Q: The target is a predicted Fe-Mo cluster-binding protein of the NifX family, from Eubacteriales.

Target sequence: MDDGFKIAVASSDGVVINKHFGKSRVFRIYSVDEDERVHFEEVRHVTPVCEGGEHDEDRLDQNLQELSDCRYLLVARIGSEAYLRAEHYGIESYELPGLIDESIDRLIKFIKIQNLFTKKG

Starting nanobody, numbered sequentially: QVQLVESGGGLVQAGGSLRLSCAASGSDFIIILMGWYRQAPGKQRELVAVINLDRETVYADSVEGRSTISSDNAKNTVYLQLSSLKPEDTAVYYCNAFMSSRSRPPRLLEYWGQGTQVTVSS

Predicted starting complex, target first:
């Protein structure tokens, strides 16, 4: 269960993390295996949260449910309500605009170092 | 912007000791992880020691028992005390930090210092 995880990335072009969570129409899904190798998995399509008008909270939950198998969410921006709601789904969100490859590598390095402090219970 | 400033390097005889310091300066941030890496000529940069917000520490095997990392969170400063130095410890030592803004959502930012030379003579 700790053998790997998925990262959702808000990117319009597959090169940079450039989208606000609530304005994204797609999320690119990457997996990281036990050897810390990164694999692109798929593109997931959603209706943007900010296009929902007066029912944005329902769309927020729908989009987060679509991402609930992901442990991390990388975006250019995310509002505090969406951030807190994502935590409720077990999703850790980070604002990491920039090249996807570099941002994922930074996240993996950070996770790897943090895992040095934890022990399996 | 955040700046990391290292100090304390120099020339020391084998068996000697040095204390490296790294002060983080700049605007509003939270330091999540801070530590030291080193790079010897012709080698890749490698982890030496790291300390987290809870003051838990991890050391590379090559320096465990001969080094102590500590932090002064009020000054945003981390220290690396090196003792029983060996010629193999000769390297440029770099401070590294992972930081975030104080507000949510977090940004995961990484900063490096300029490096400080440690040279251990036999």
């Amino acid at each position: 269960m700790d053998d790997g995880f998925k990262i959702a990335v808000a990117s319009s072009d597959g090169v940079v993390i450039n989208k606000h969570f609530g304005k994204s129409r797609v999320f690119r899904i990457y997996s990281v295996d036990e050897d810390e190798r990164v694999h692109f998995e798929e593109v997931r399509h959603v209706t943007p949260v900010c296009e929902g008008g007066e029912h944005d909270e329902d769309r927020l939950d729908q989009n987060l449910q679509e991402l609930s198998d992901c442990r991390y969410l990388l975006v250019a921006r995310i509002g505090s309500e969406a951030y807190l709601r994502a935590e409720h789904y077990g999703i850790e969100s980070y604002e990491l605009p920039g090249l996807i490859d570099e941002s994922i590598d930074r996240l993996i390095k950070f996770i790897k170092i943090q895992n040095l402090f934890t022990k399996k219970g | 912007q955040v700046q990391l400033v290292e100090s304390g390097g120099g020339l020391v005889q084998a068996g000697g000791s040095l204390r490296l310091s790294c002060a983080a300066s700049g605007s509003d941030f939270i330091i999540i992880l801070m530590g030291w890496y080193r790079q010897a000529p012709g080698k890749q940069r490698e982890l030496v020691a790291v300390i987290n917000l809870d003051r838990e520490t991890v050391y590379a095997d090559s320096v465990e028992g001969r080094s102590t990392i500590s932090s002064d969170n009020a000054k945003n400063t981390v220290y690396l005390q090196l003792s029983s130095l060996k010629p193999e410890d000769t390297a440029v030592y770099y401070c590294n930090a992972f930081m975030s803004s104080r507000s949510r959502p977090p940004r995961l930012l990484e900063y490096w210092g300029q490096g400080t030379q440690v040279t251990v003579s036999s």

A: All structures and binding effects here come from computation, and none is an experimental result.

Q: The first round is N52Y in the binder's CDR2, where Asn52 rests against the target's Phe117. What happens?

A: Predicted affinity falls, so the starting design remains the template. Tyr52 keeps the Phe117 contact and adds a hydrogen bond to target Gln114. The contacts don't explain the loss, though the ring may be too bulky here.

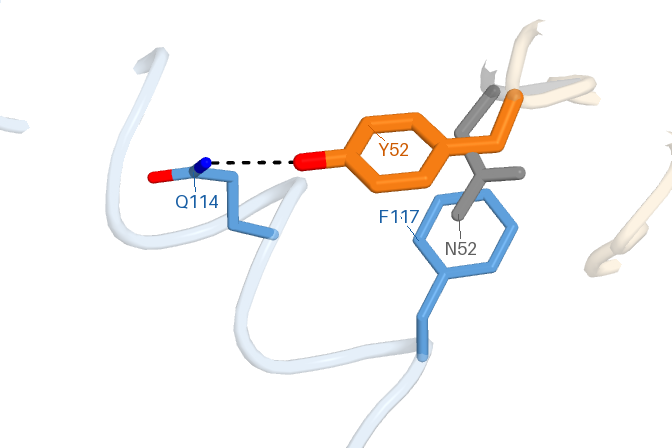
N52Y beside target Gln114 and Phe117, with the old side chain gray, the new one orange and target residues blue. Here and below, any dashes link polar atoms that lie close in one sampled model; the text counts only contacts that most of the models share.

Q: What about I32L in CDR1, where Ile32 lies against target Phe110?

A: It is predicted to be neutral and is not kept. Leucine meets the same ring, probably offering an equivalent hydrophobic surface.

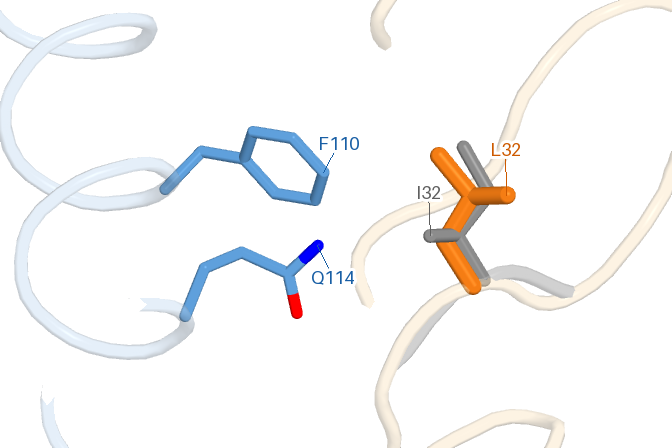
I32L with target Phe110 and Gln114.

Q: Next come L33F and N52L together. Leu33, in CDR1, touches target Phe110, Ile113 and Phe117, while Asn52 touches Phe117.

A: The pair is predicted to be deleterious. Phe33 trades Phe117 for Gln114, and Leu52 stays on Phe117. Larger side chains may fit this stretch of helix poorly, but neither mutation can be blamed individually.

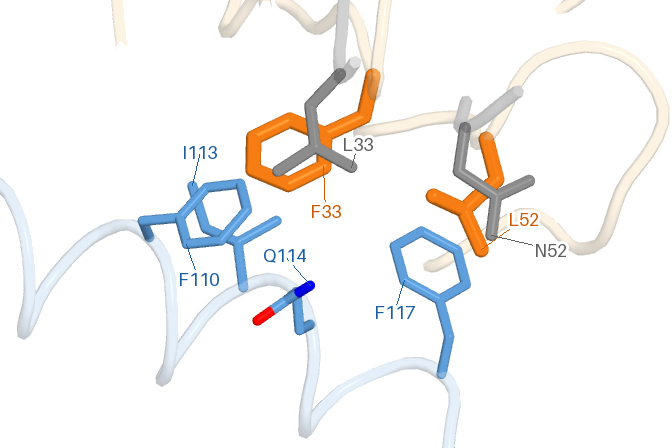
L33F and N52L with target Phe110, Ile113, Gln114 and Phe117.

Q: In CDR3, Arg104 leans on target Tyr83. How does R104S fare?

A: Predicted affinity hardly moves, and the template stands. Serine only grazes Tyr83, suggesting that the arginine's contact there contributes little.

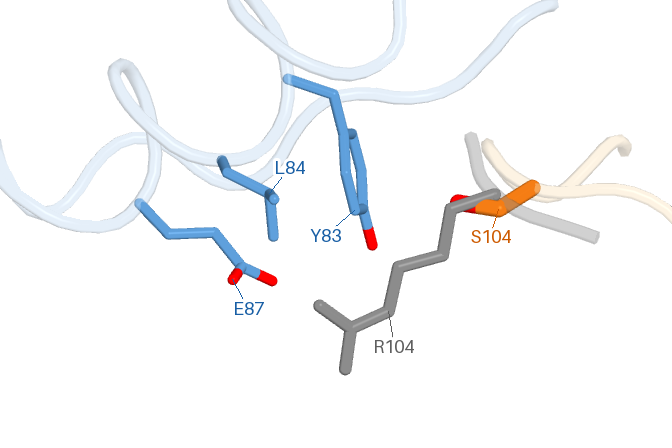
R104S with target Tyr83, Leu84 and Glu87.

Q: And I32Y, replacing the isoleucine that meets target Phe110?

A: Again there is no real predicted change, so Ile32 stays. Tyrosine also sits against Phe110, and binder Leu33 picks up target Gln114. Position 32 seems to accept aliphatic and aromatic side chains alike.

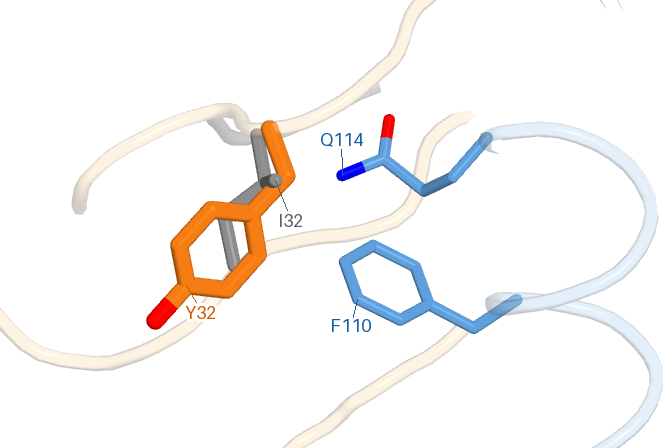
I32Y with target Phe110 and Gln114.

Q: What of N96T with R104Q, both in CDR3? Asn96 just brushes target Lys109, and Arg104 contacts Tyr83.

A: They bring a predicted loss. Thr96 has no stable contact, and Gln104 only skims target Ser80, Tyr83 and Leu84. Binder Leu33 also loses Phe117, and binder Arg107 loses Glu95. Since serine is tolerated at 104, N96T is a plausible cause, but it is not tested alone.

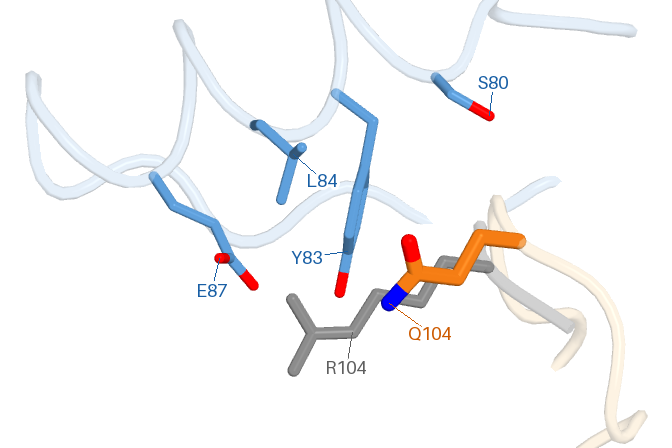
R104Q with target Ser80, Tyr83, Leu84 and Glu87.

Q: Now T57I in CDR2 joins L108F in CDR3. Thr57 is at the fringe of target Phe117. Leu108 nestles among target Tyr94, Arg106, Leu107 and Phe110, with a backbone hydrogen bond to Arg106.

A: Predicted affinity falls sharply. Ile57 remains peripheral, while Phe108 touches Tyr94, Leu96 and Phe110 but loses Leu107 and the hydrogen bond. Binder Pro106 also loses its Tyr94 contact and its backbone hydrogen bond with target Glu95. The ring may push CDR3 off the target's strand, although T57I could contribute.

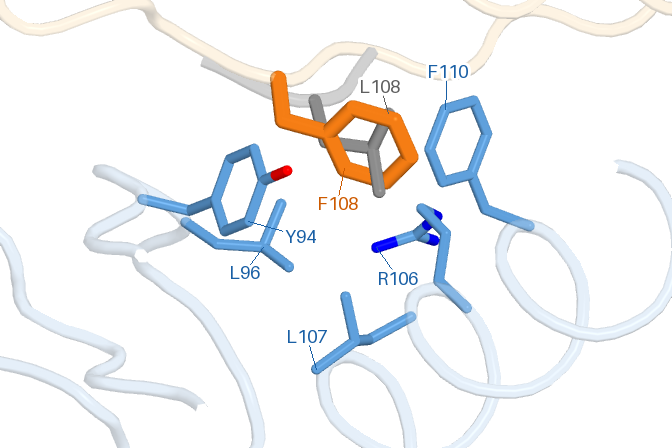
L108F with target Tyr94, Leu96, Arg106, Leu107 and Phe110.

Q: Leu53 in CDR2 has no lasting contact with the target. What does L53N do?

A: It is predicted to be neutral and is set aside. Asparagine makes no stable contact either, so polarity here probably matters little.

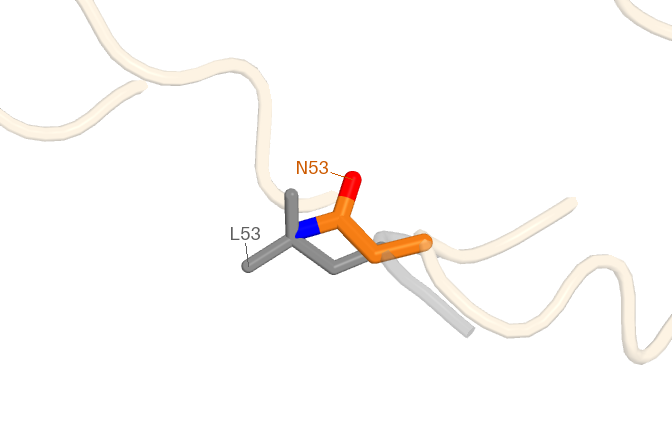
L53N, with no target residue near enough to draw.

Q: Binder Glu110, in CDR3, lies against target Arg106 and Lys109 and forms a salt bridge with the lysine. How about E110D?

A: That gives a predicted loss. Aspartate keeps the salt bridge and the Arg106 contact, and binder Asn96 gains a hydrogen bond to Lys109. However, Asp110 no longer packs against that lysine, so glutamate's extra length appears to matter alongside its charge.

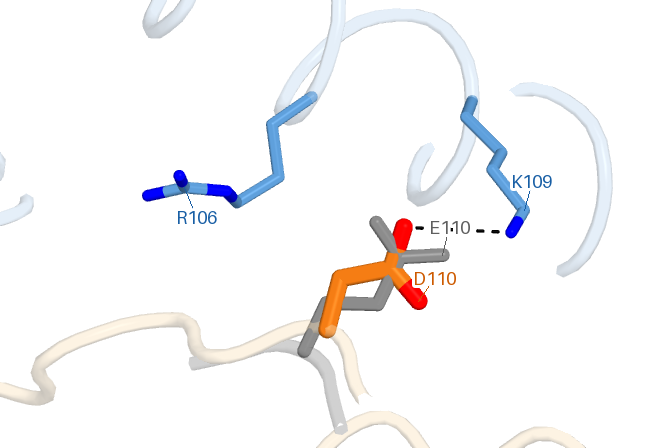
E110D with target Arg106 and Lys109.

Q: What about L108W alone, at the leucine surrounded by target Tyr94, Arg106, Leu107 and Phe110?

A: It is predicted to be deleterious. Tryptophan touches all four and adds Leu96, yet its backbone hydrogen bond to Arg106 disappears, as does the one between binder Pro106 and target Glu95. The phenylalanine variant loses the same bonds, suggesting that aromatic bulk here dislodges the loop's backbone.

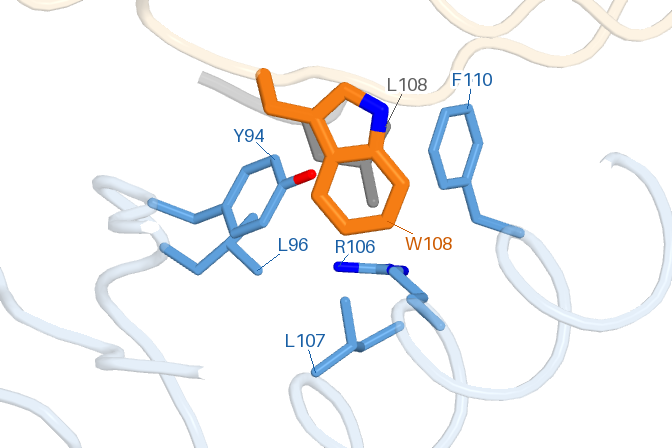
L108W with target Tyr94, Leu96, Arg106, Leu107 and Phe110.

Q: I32L returns, paired with S100T in CDR3. Ile32 touches target Phe110, and Ser100 has no regular partner on the target.

A: Predicted affinity rises, and both mutations enter the template. Leu32 stays on Phe110, Thr100 makes no steady contact, and binder Arg107 loses target Glu95, none of which explains the gain. Because I32L alone is neutral, S100T or the combination seems responsible, perhaps by shaping the loop.

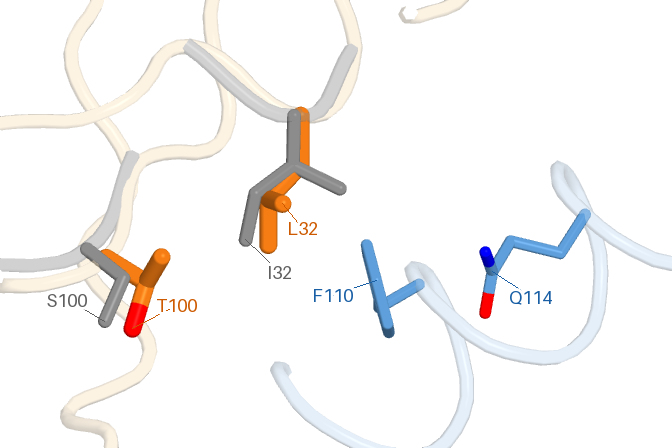
I32L and S100T with target Phe110 and Gln114.

Q: Neighboring Ser101 also lacks a consistent target contact. What comes of S101L?

A: It yields a predicted gain and is carried forward. Leu101 has no stable contact itself, but CDR3 rearranges. Binder Arg104 forms a salt bridge with target Glu95, binder Pro106 reaches Ile78, and binder Phe98 reaches target Arg106, while binder Pro105 leaves Ile78, Tyr83 and Glu95. The benefit is probably indirect, through loop conformation.

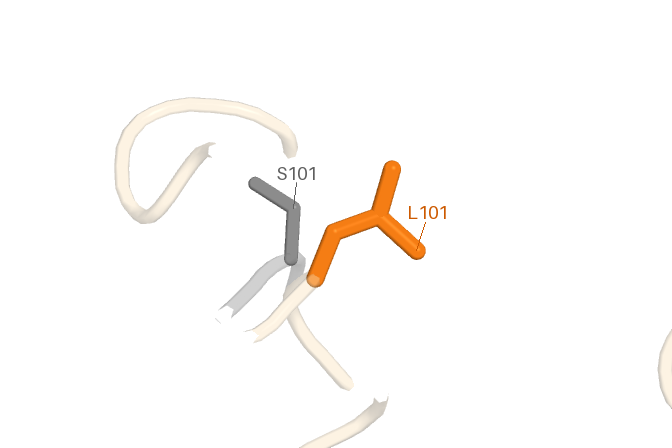
S101L, with no target residue within drawing range.

Q: Then F98E with E110Y, both in CDR3. Phe98 lies against target Arg106, Lys109 and Phe110, and binder Glu110 touches Arg106 and pairs with Lys109.

A: The predicted loss is large, and the pair is dropped. The binder cannot be placed reliably, so new contacts are unknown. Removing both an aromatic anchor and a salt bridge may be the cause, but their shares cannot be separated.

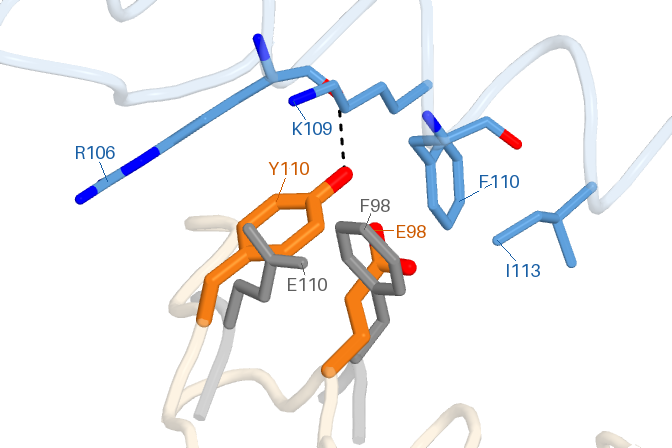
F98E and E110Y with target Arg106, Lys109, Phe110 and Ile113.

Q: And F98G by itself, removing the ring that meets target Arg106, Lys109 and Phe110?

A: It is predicted to be strongly deleterious, so Phe98 stays. Glycine holds no contact, and binder Pro105 and Pro106 shift on the target. The ring likely supplies important packing, and glycine may also loosen the loop.

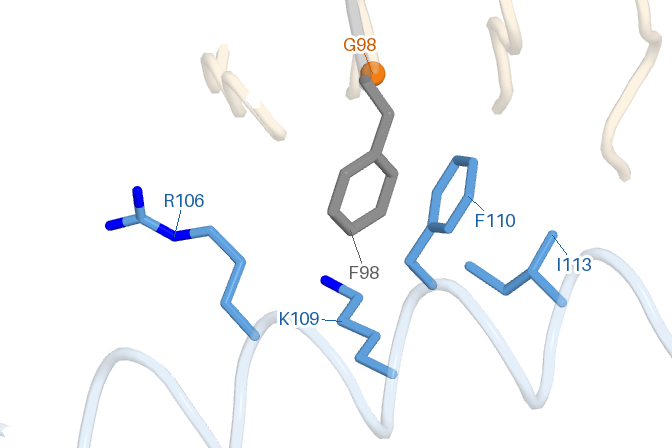
F98G with target Arg106, Lys109, Phe110 and Ile113.

Q: Binder Pro106, in CDR3, touches target Ile78, Tyr83 and Glu95, and its backbone hydrogen-bonds to that of Glu95. What about P106A?

A: It is predicted to be beneficial and joins the template. Alanine gives up Ile78 but keeps Tyr83, Glu95 and the backbone bond. Without proline's constraint, the loop may settle more comfortably along the strand.

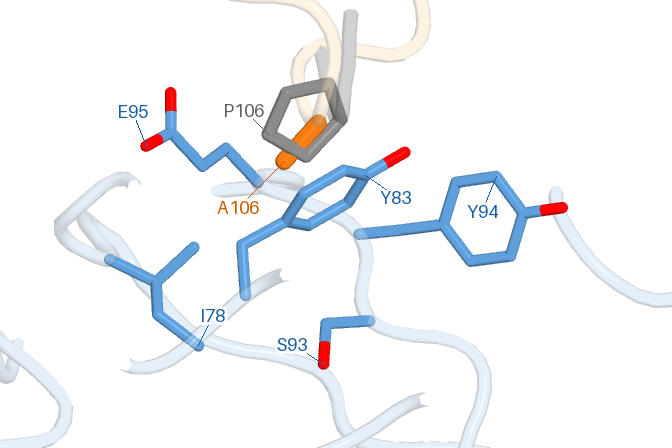
P106A with target Ile78, Tyr83, Ser93, Tyr94 and Glu95.

Q: Which design comes out best overall?

A: The one carrying I32L, S100T, S101L and P106A. Its predicted affinity is far above that of the start, and its interface is modelled with confidence.

Final sequence: QVQLVESGGGLVQAGGSLRLSCAASGSDFIILLMGWYRQAPGKQRELVAVINLDRETVYADSVEGRSTISSDNAKNTVYLQLSSLKPEDTAVYYCNAFMTLRSRPARLLEYWGQGTQVTVSS

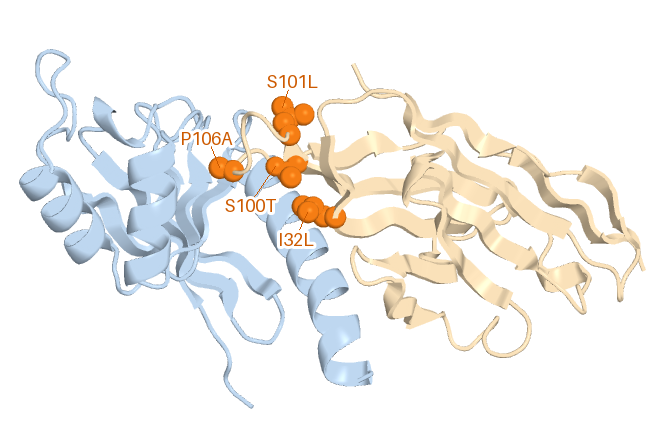
The whole final complex, with the target pale blue, the binder pale orange and the changed side chains as orange spheres.

Q: So what does this target want from a binder?

A: The predictions favor hydrophobic cover for the target helix bearing Phe110, Ile113, Leu116 and Phe117, supplied by binder Leu32, Leu33, Val50, Val58 and especially the aromatic Phe98. Binder Asn52 and Glu56 also border Phe117.

Along the target's strand, they favor alanine over proline at binder position 106, with its backbone bonded to Glu95, and leucine at 108 against Tyr94, Leu96 and Phe110. Charges pair up as well: binder Arg104 with target Glu95, and a full-length glutamate at binder position 110 with target Arg106 and Lys109. Binder Thr100 and Leu101 probably help through loop shape.

The predictions disfavor aromatic bulk at binder positions 52 and 108, shortening Glu110, and stripping away the ring of Phe98.